Target, the beta subunit of an aromatic-ring-hydroxylating dioxygenase from Pseudomonadota: MSARMKAVAKAPADLRVIEQFLYHEARLLDEQRWDEWDALFTDAGVYWAPASPDQANATHNVSLIYENALLRAVRIKRFRHPNAFSLQPRPRTVHAVTNVMLDSMEVNGDCVVTSRFQMIHYRREKQDLFAGTYTHHLRSSPEGYRMALKKAELVNCDAPMESVLVYF

Starting design, an 84-residue minibinder: MVEKIVKLVKEAKKEDGTIDSKKLDKLLYEAKKKGMKAEVIEYFKLLTNIEYQEAQADILQQLKDKFGLTLDDLVLVQDAFFIN

Predicted complex (target, then binder):
Amino acid sequence: MSARMKAVAKAPADLRVIEQFLYHEARLLDEQRWDEWDALFTDAGVYWAPASPDQANATHNVSLIYENALLRAVRIKRFRHPNAFSLQPRPRTVHAVTNVMLDSMEVNGDCVVTSRFQMIHYRREKQDLFAGTYTHHLRSSPEGYRMALKKAELVNCDAPMESVLVYF
Amino acid sequence: MVEKIVKLVKEAKKEDGTIDSKKLDKLLYEAKKKGMKAEVIEYFKLLTNIEYQEAQADILQQLKDKFGLTLDDLVLVQDAFFIN
């Protein structure tokens, strides 16, 4: 028995816990606590930013970012390279997460959550806004949620975009 | 092995940091004549034609699994093939 129904008021306490998880994730990203953020993923967890609207999957399609555990480890290793001039100065960000919706929840507590995000990104005297929709596939455990998927669909995902030195 | 490939890619870079594909092909051909395994060359050449990010994750995972690359190796590979 899984998603019996998708209901806004199904589990108010569960939604509050889910919101706190998302706010905690945003704080880890803004404070650049990369190891703690990466530990929020399941072992097979994926971070995905598609490159076109309505992209159903990442297989044989262009993505802005598609990272399993290995590629997240590689990117995080790069963030910490002390002599990379192209990485300095480090950006400063604020991730604001809103409009959190519980799309489905299984009997074991695993769920699919959607939300909106806005990220202010400041680097080298330039401030940019990135905005879009998150989809989180969360796995439940006694110790809290972990992410099997974090999908970040940018409003401008199909426009030319410079690399950023953070996660969305 | 990774150090050899990265060195050849760097030698094939133009002044603007992009890879001269004809020069790289020549350097890889000479490395094959000097004993570099064709399998190694074929896998690393996949990185020169990547059009989408999911393929990068898949190919780098395969390189790590097949040739035992470290995280430091993979950073060097990304820098050589994808950073201008």

The binder met the site with its fourth and fifth helices. On helix 4, Y52 lay against target H60, N61 and V62, Q53 and E54 against target Y66, A57 against target L71, and Q61 and K64 against target L70. On helix 5, L71, L74 and V75 covered a helical patch formed by target L70, A73, V74 and K77. Binder D72 formed a salt bridge with target K77, while binder Q78 and D79 held target R78 through a hydrogen bond and a salt bridge.

All complexes were modeled, so the structures and binding outcomes are predictions rather than measurements.

## Step 1: L60W, Q61N

With L60W and Q61N, the binder was predicted to bind more weakly, and the starting sequence remained the working design. On helix 4, L60 had grazed target L70 and L71, and Q61 had rested on target L70. The variant could not be placed reliably, so crowding by the tryptophan and lost reach at the asparagine were only possible explanations.

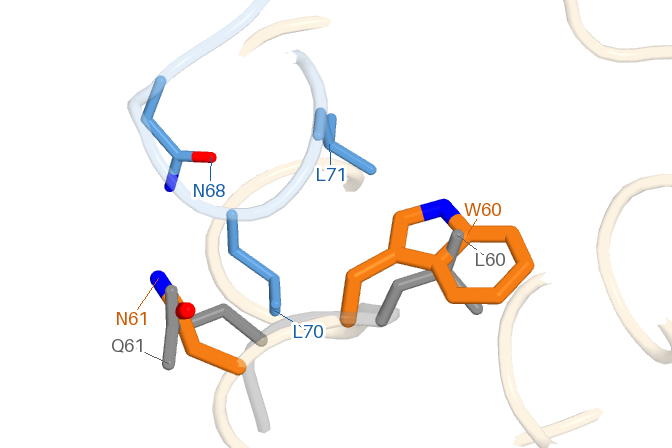
Binder L60W and Q61N beside target N68, L70 and L71, with old side chains in gray, new ones in orange and target residues in blue. Each close-up shows one of several predicted models, with close polar atoms joined by dashes; only those that persist from model to model count as bonds in the text.

## Step 2: V40S, N49Q

V40S in helix 3 and N49Q in helix 4 gave a better predicted binder, which became the working design. Neither position touched the target consistently before or after, so the contacts did not explain the gain.

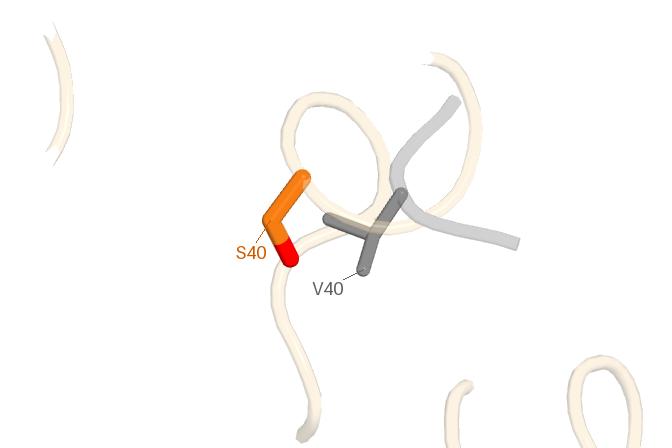
Binder V40S, with no target residue near enough to draw.

## Step 3: E51H, E54L, D79S

Together, E51H, E54L and D79S were predicted to be severely damaging and were dropped. Binder E51 had only brushed target V62, but binder E54 had hydrogen-bonded to target T59 and leaned on target Y66, and binder D79 had paired with target R78. No dependable pose emerged. Leucine cannot make that hydrogen bond, nor serine that salt bridge, so either loss may have contributed.

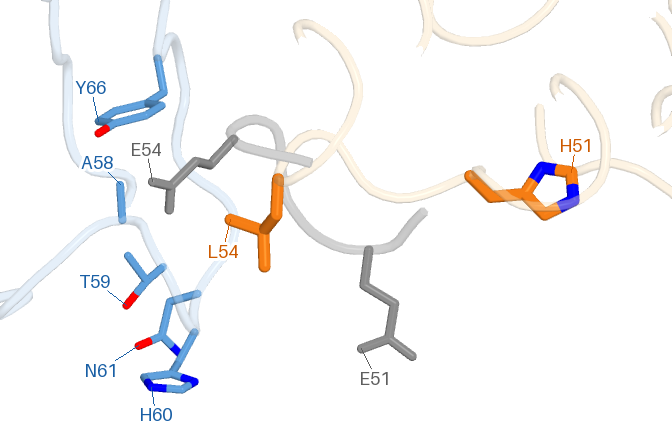
Binder E54L and E51H with target A58, T59, H60, N61 and Y66.

## Step 4: Q53N, L60A

The helix 4 pair Q53N and L60A made a far poorer predicted binder and was not kept. Binder Q53 had hydrogen-bonded to the backbone of target S63 while lying against target S63 and Y66, whereas binder L60 had been peripheral. Asparagine, one methylene shorter, may have fallen short of that backbone, though the variant's placement was too uncertain to tell.

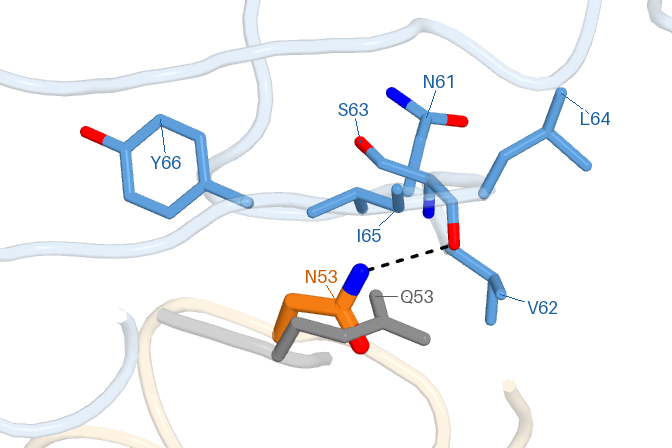
Binder Q53N alongside target N61 through Y66.

## Step 5: K33E, L46G, Q53H

Carrying K33E, L46G and Q53H, the binder was predicted to bind much more tightly, and all three entered the working design. Binder H53 hydrogen-bonded to the backbone of target L64 instead of S63, and its ring sat against target L64 and Y66.

The whole pose shifted. Binder I50, Q56 and D72 gained packing against target Y66, L71 and K77, respectively. Binder E54 lost its bond to target T59, and binder K64 and L74 left target L70. Histidine plausibly suited this spot by offering both a polar nitrogen and a flat face. However, binder E33 in helix 2 and G46 in a loop, though without lasting target contacts, could have helped indirectly.

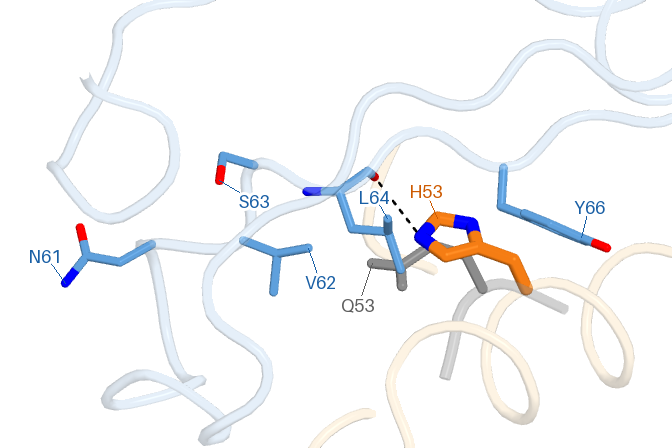
Binder Q53H with target N61, V62, S63, L64 and Y66.

## Step 6: A57V, D79Y

A57V with D79Y was predicted to be highly damaging, and the working design stood. On helix 4, valine kept alanine's contact with target L71 and added target N68. On helix 5, tyrosine lay against target R78 without the former salt bridge, and binder V75 lost target V74. The missing charge was a likely cost, though extra bulk at position 57 could also have hurt.

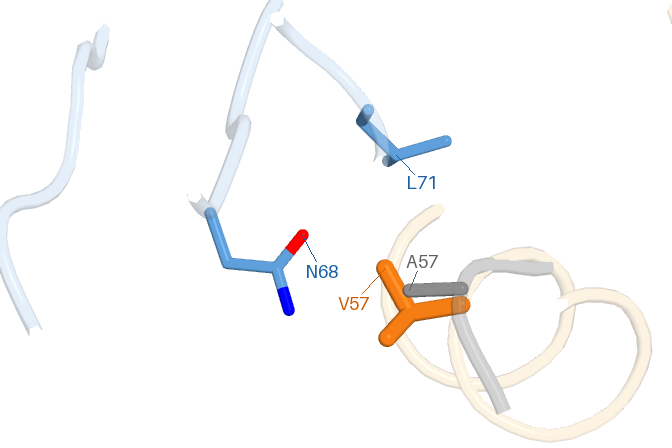
Binder A57V near target N68 and L71.

## Step 7: L47Y, V75G

After L47Y and V75G, the binder was predicted to bind far more weakly, so both were discarded. Loop position 47 had no persistent target contact in either form. Binder V75 had nestled against target V74 and K77, whereas glycine only skimmed target V74. Removing the side chain probably cost hydrophobic packing, and glycine may also have loosened helix 5.

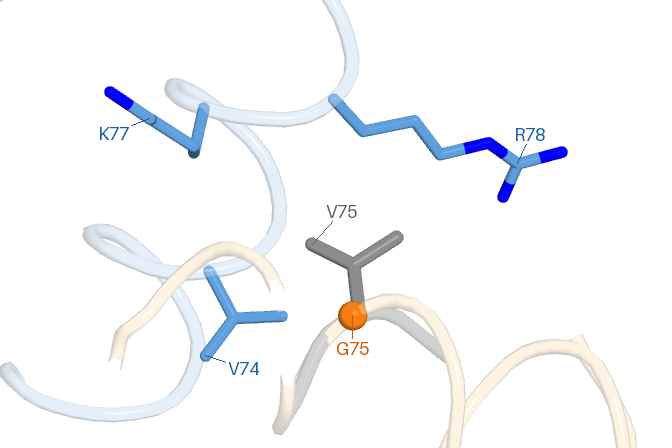
Binder V75G facing target V74, K77 and R78.

## Step 8: D72N, Q78F

D72N and Q78F, both on helix 5, yielded a much poorer predicted binder that was set aside. Neutral N72 lost the salt bridge and scarcely met target K77. Binder F78 traded a hydrogen bond to target R78 for packing against target V74 and R78. Binder L71 gained target V74, but binder L74 lost it, and binder Q56 left target L71. The large ring may have disturbed the neighboring fit, but its effect was not isolated.

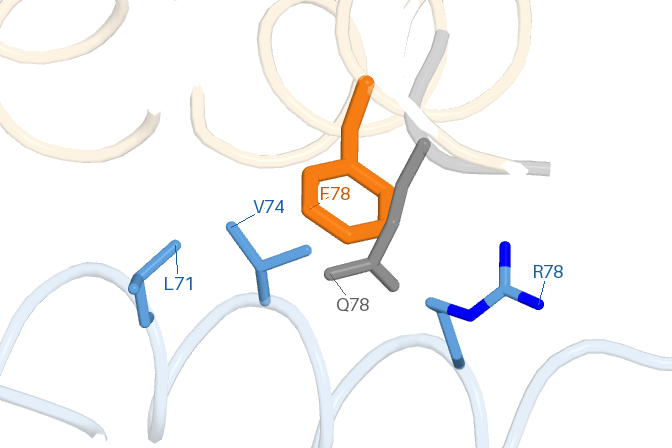
Binder Q78F with target L71, V74 and R78.

## Step 9: H53R, L71D

Combining H53R and L71D was predicted to be strongly damaging, and neither was retained. Binder H53 had engaged target L64 and Y66, and binder L71 had covered target A73 and K77. The variant had no trustworthy pose. Arginine may have fitted poorly where the compact ring sat, and aspartate would have put a charge into a largely nonpolar contact.

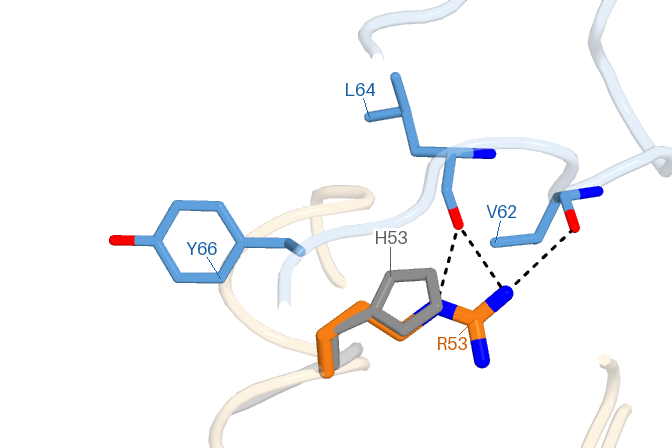
Binder H53R near target V62, L64 and Y66.

## Step 10: I41V, K45H, L71H

The variant with I41V, K45H and L71H was predicted to bind more weakly and was not adopted. Positions 41, in helix 3, and 45, in a loop, made no stable target contacts. Binder H71 still reached target K77 but no longer target A73, suggesting that leucine better matched that small hydrophobic surface.

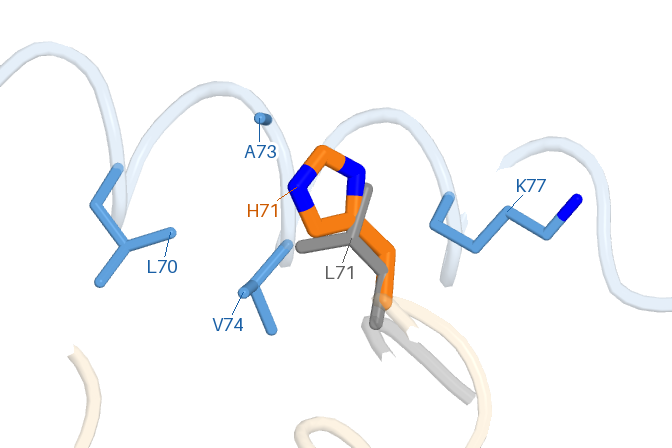
Binder L71H with target L70, A73, V74 and K77.

## Step 11: H53V, V75L

H53V plus V75L produced a poorer predicted binder, leaving the working design unchanged. Binder V53 preserved the packing against target L64 and Y66 but had no polar group for the backbone hydrogen bond. The longer binder L75 kept target K77 and exchanged target V74 for R78. Either the missing bond or the displaced hydrophobic contact could have been responsible.

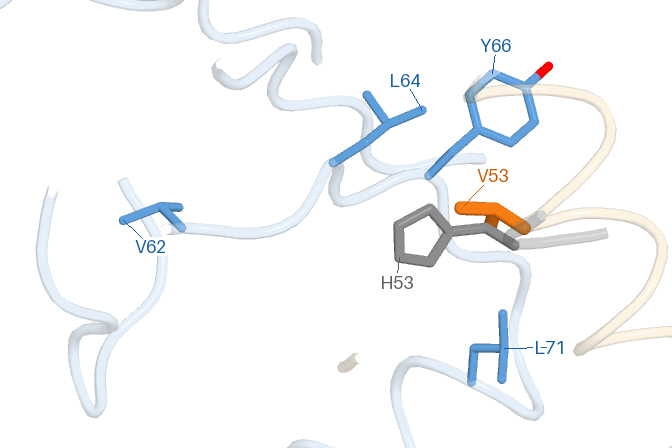
Binder H53V with target V62, L64, Y66 and L71.

## Step 12: K13Q, Q49N, K66E

K13Q, Q49N and K66E were predicted to be tolerated, with no clear gain, and were not carried forward. Binder positions 13 and 66 had no regular target partners. In the working design's shifted pose, binder Q49 touched target A51 and L64 and hydrogen-bonded to the backbone of target S52. Asparagine retained only the L64 contact, so the other interactions appeared dispensable.

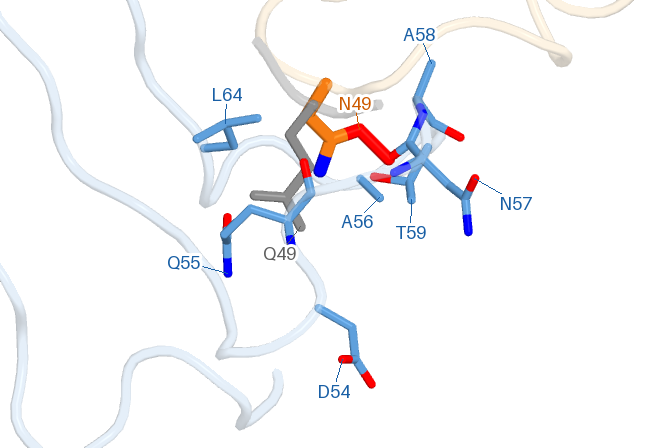
Binder Q49N beside target D54 through T59 and L64.

## Step 13: L47K, Q49D, D72E

With L47K, Q49D and D72E, the binder was predicted to bind about as tightly as before, and the working design was kept. Binder position 47 still made no steady contact, and binder D49, like asparagine, held only target L64. Binder E72 stayed against target K77 without forming the salt bridge. That bridge therefore seemed optional, which cast more suspicion on Q78F in step 8.

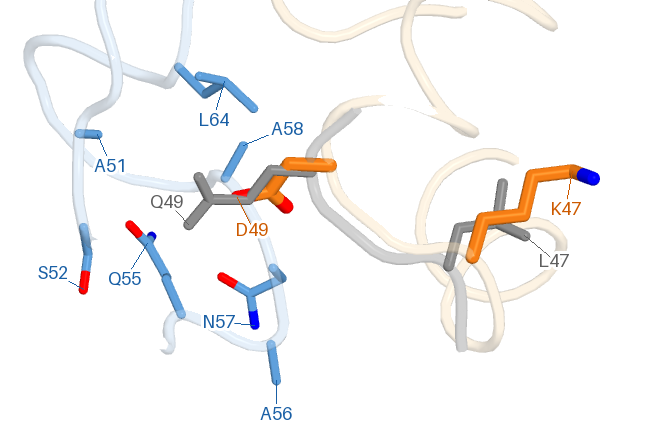
Binder Q49D and L47K with target A51, S52, Q55 through A58, and L64.

## Step 14: L47F, I50K, N84R

The set L47F, I50K and N84R was predicted to be damaging and was rejected. Binder F47 found no consistent partner. On helix 4, I50 had contacted target W48 and Y66, while lysine kept only Y66. The binder's terminal N84 had grazed target R75 and R78, and arginine there pressed a positive charge against target R78. Lost aromatic packing and charge repulsion were both plausible costs.

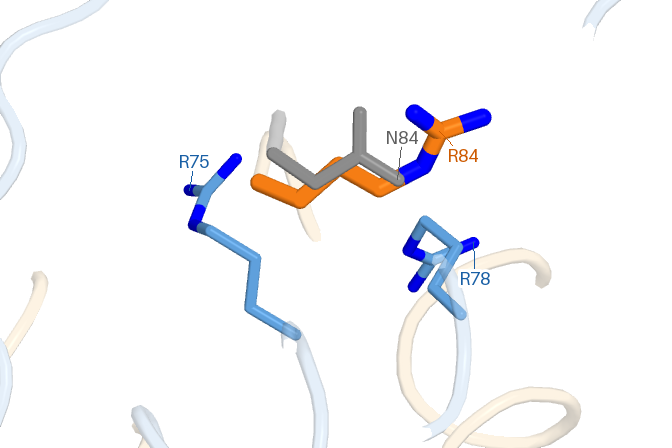
Binder N84R near target R75 and R78.

## Step 15: H53V, Q78Y

Pairing H53V with Q78Y gave a far poorer predicted binder, which was dropped. Binder V53 now touched only target Y66, losing both packing and hydrogen bonding with target L64. Binder Y78 lay on target V74 and R78 without glutamine's hydrogen bond. As with phenylalanine there, binder Q56 left target L71 and binder L74 left target V74. The repeated pattern suggested that an aromatic ring at position 78 disrupted the surrounding interface.

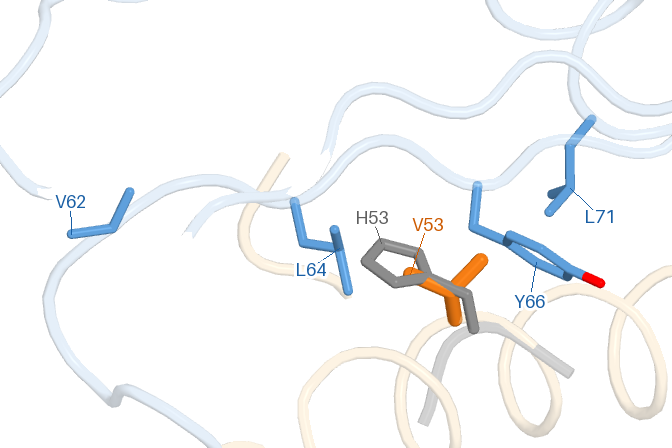
Binder H53V beside target V62, L64, Y66 and L71.

## Step 16: Q78L, D79Y

Q78L and D79Y were predicted to be very damaging and went no further. They replaced the binder's hydrogen-bonding and salt-bridging partners for target R78 with uncharged, more hydrophobic residues. The complex could not be modeled with confidence, but the result was consistent with that arginine favoring polar partners.

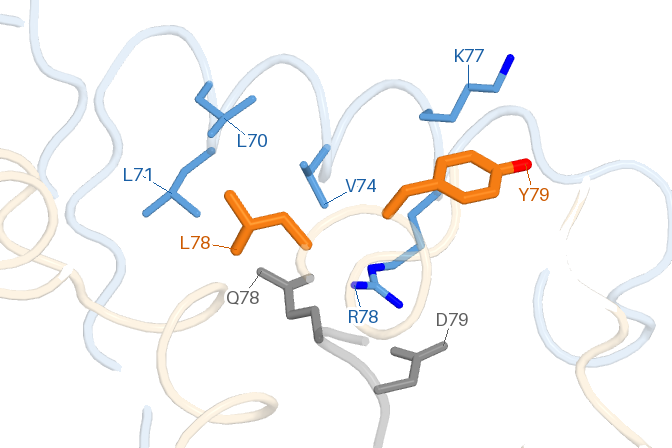
Binder D79Y and Q78L, overlaid on the working design's pose, with target L70, L71, V74, K77 and R78.

## Step 17: L74V, D79Q, N84W

A binder bearing L74V, D79Q and N84W was predicted to bind much more weakly and was not retained. Valine at binder position 74 still met target V74, which binder L71 now also reached. Binder W84 lost asparagine's faint contacts with target R75 and R78. Binder Q79 gave up the salt bridge and hardly reached target R78. This seemed the likeliest cost, since every variant lacking D79 fared far worse, although each carried other substitutions.

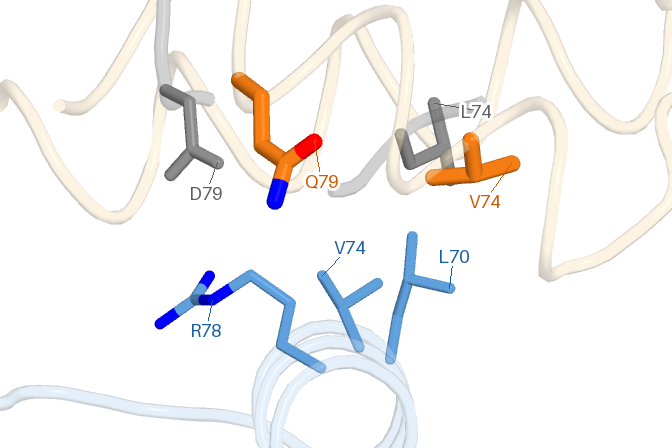
Binder L74V and D79Q with target L70, V74 and R78.

## The final design

The best design came from step 5 and carried K33E, V40S, L46G, N49Q and Q53H. It was predicted to bind far more tightly than the start, with a confidently modeled interface.

Final sequence: MVEKIVKLVKEAKKEDGTIDSKKLDKLLYEAKEKGMKAESIEYFKGLTQIEYHEAQADILQQLKDKFGLTLDDLVLVQDAFFIN

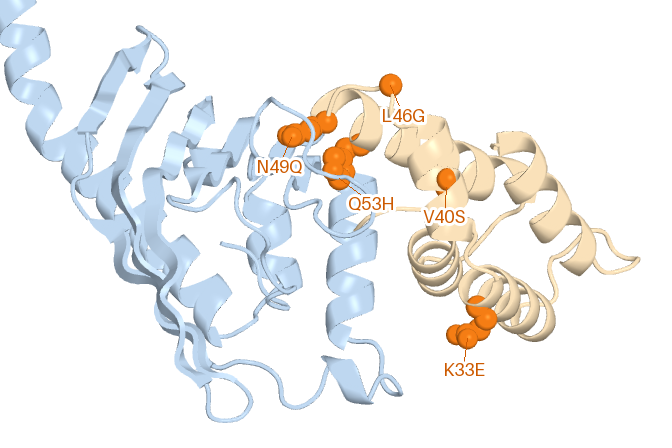
The final complex, with the target in pale blue, the binder in pale orange and side chains differing from the start as orange spheres.

## What the target wants

Because substitutions always came in groups, the preferences at single positions are inferences. On binder helix 4, the predictions favored histidine at 53, able to hydrogen-bond to the backbone of target L64 while packing against target L64 and Y66. They also favored hydrophobic I50 against target W48 and Y66, and small A57 against target L71. Binder E54, Q56 and Q61 completed this face, meeting target Y66, L71 and L70, respectively.

On binder helix 5, the predictions favored aliphatic L71, L74 and V75 over target A73, V74 and K77. Target R78 was best served by a hydrogen-bonding glutamine at binder 78 and a negatively charged aspartate at binder 79. Binder positions 49 and 72 were more forgiving, accepting asparagine or aspartate at the first and glutamate at the second.

Within the binder, the predictions argued against aromatic rings at 78, loss of the charge at 79, glycine at 75, polar or charged residues at 50 and 71, and asparagine, arginine or valine at 53. They also disfavored a positive charge at 84, beside target R78.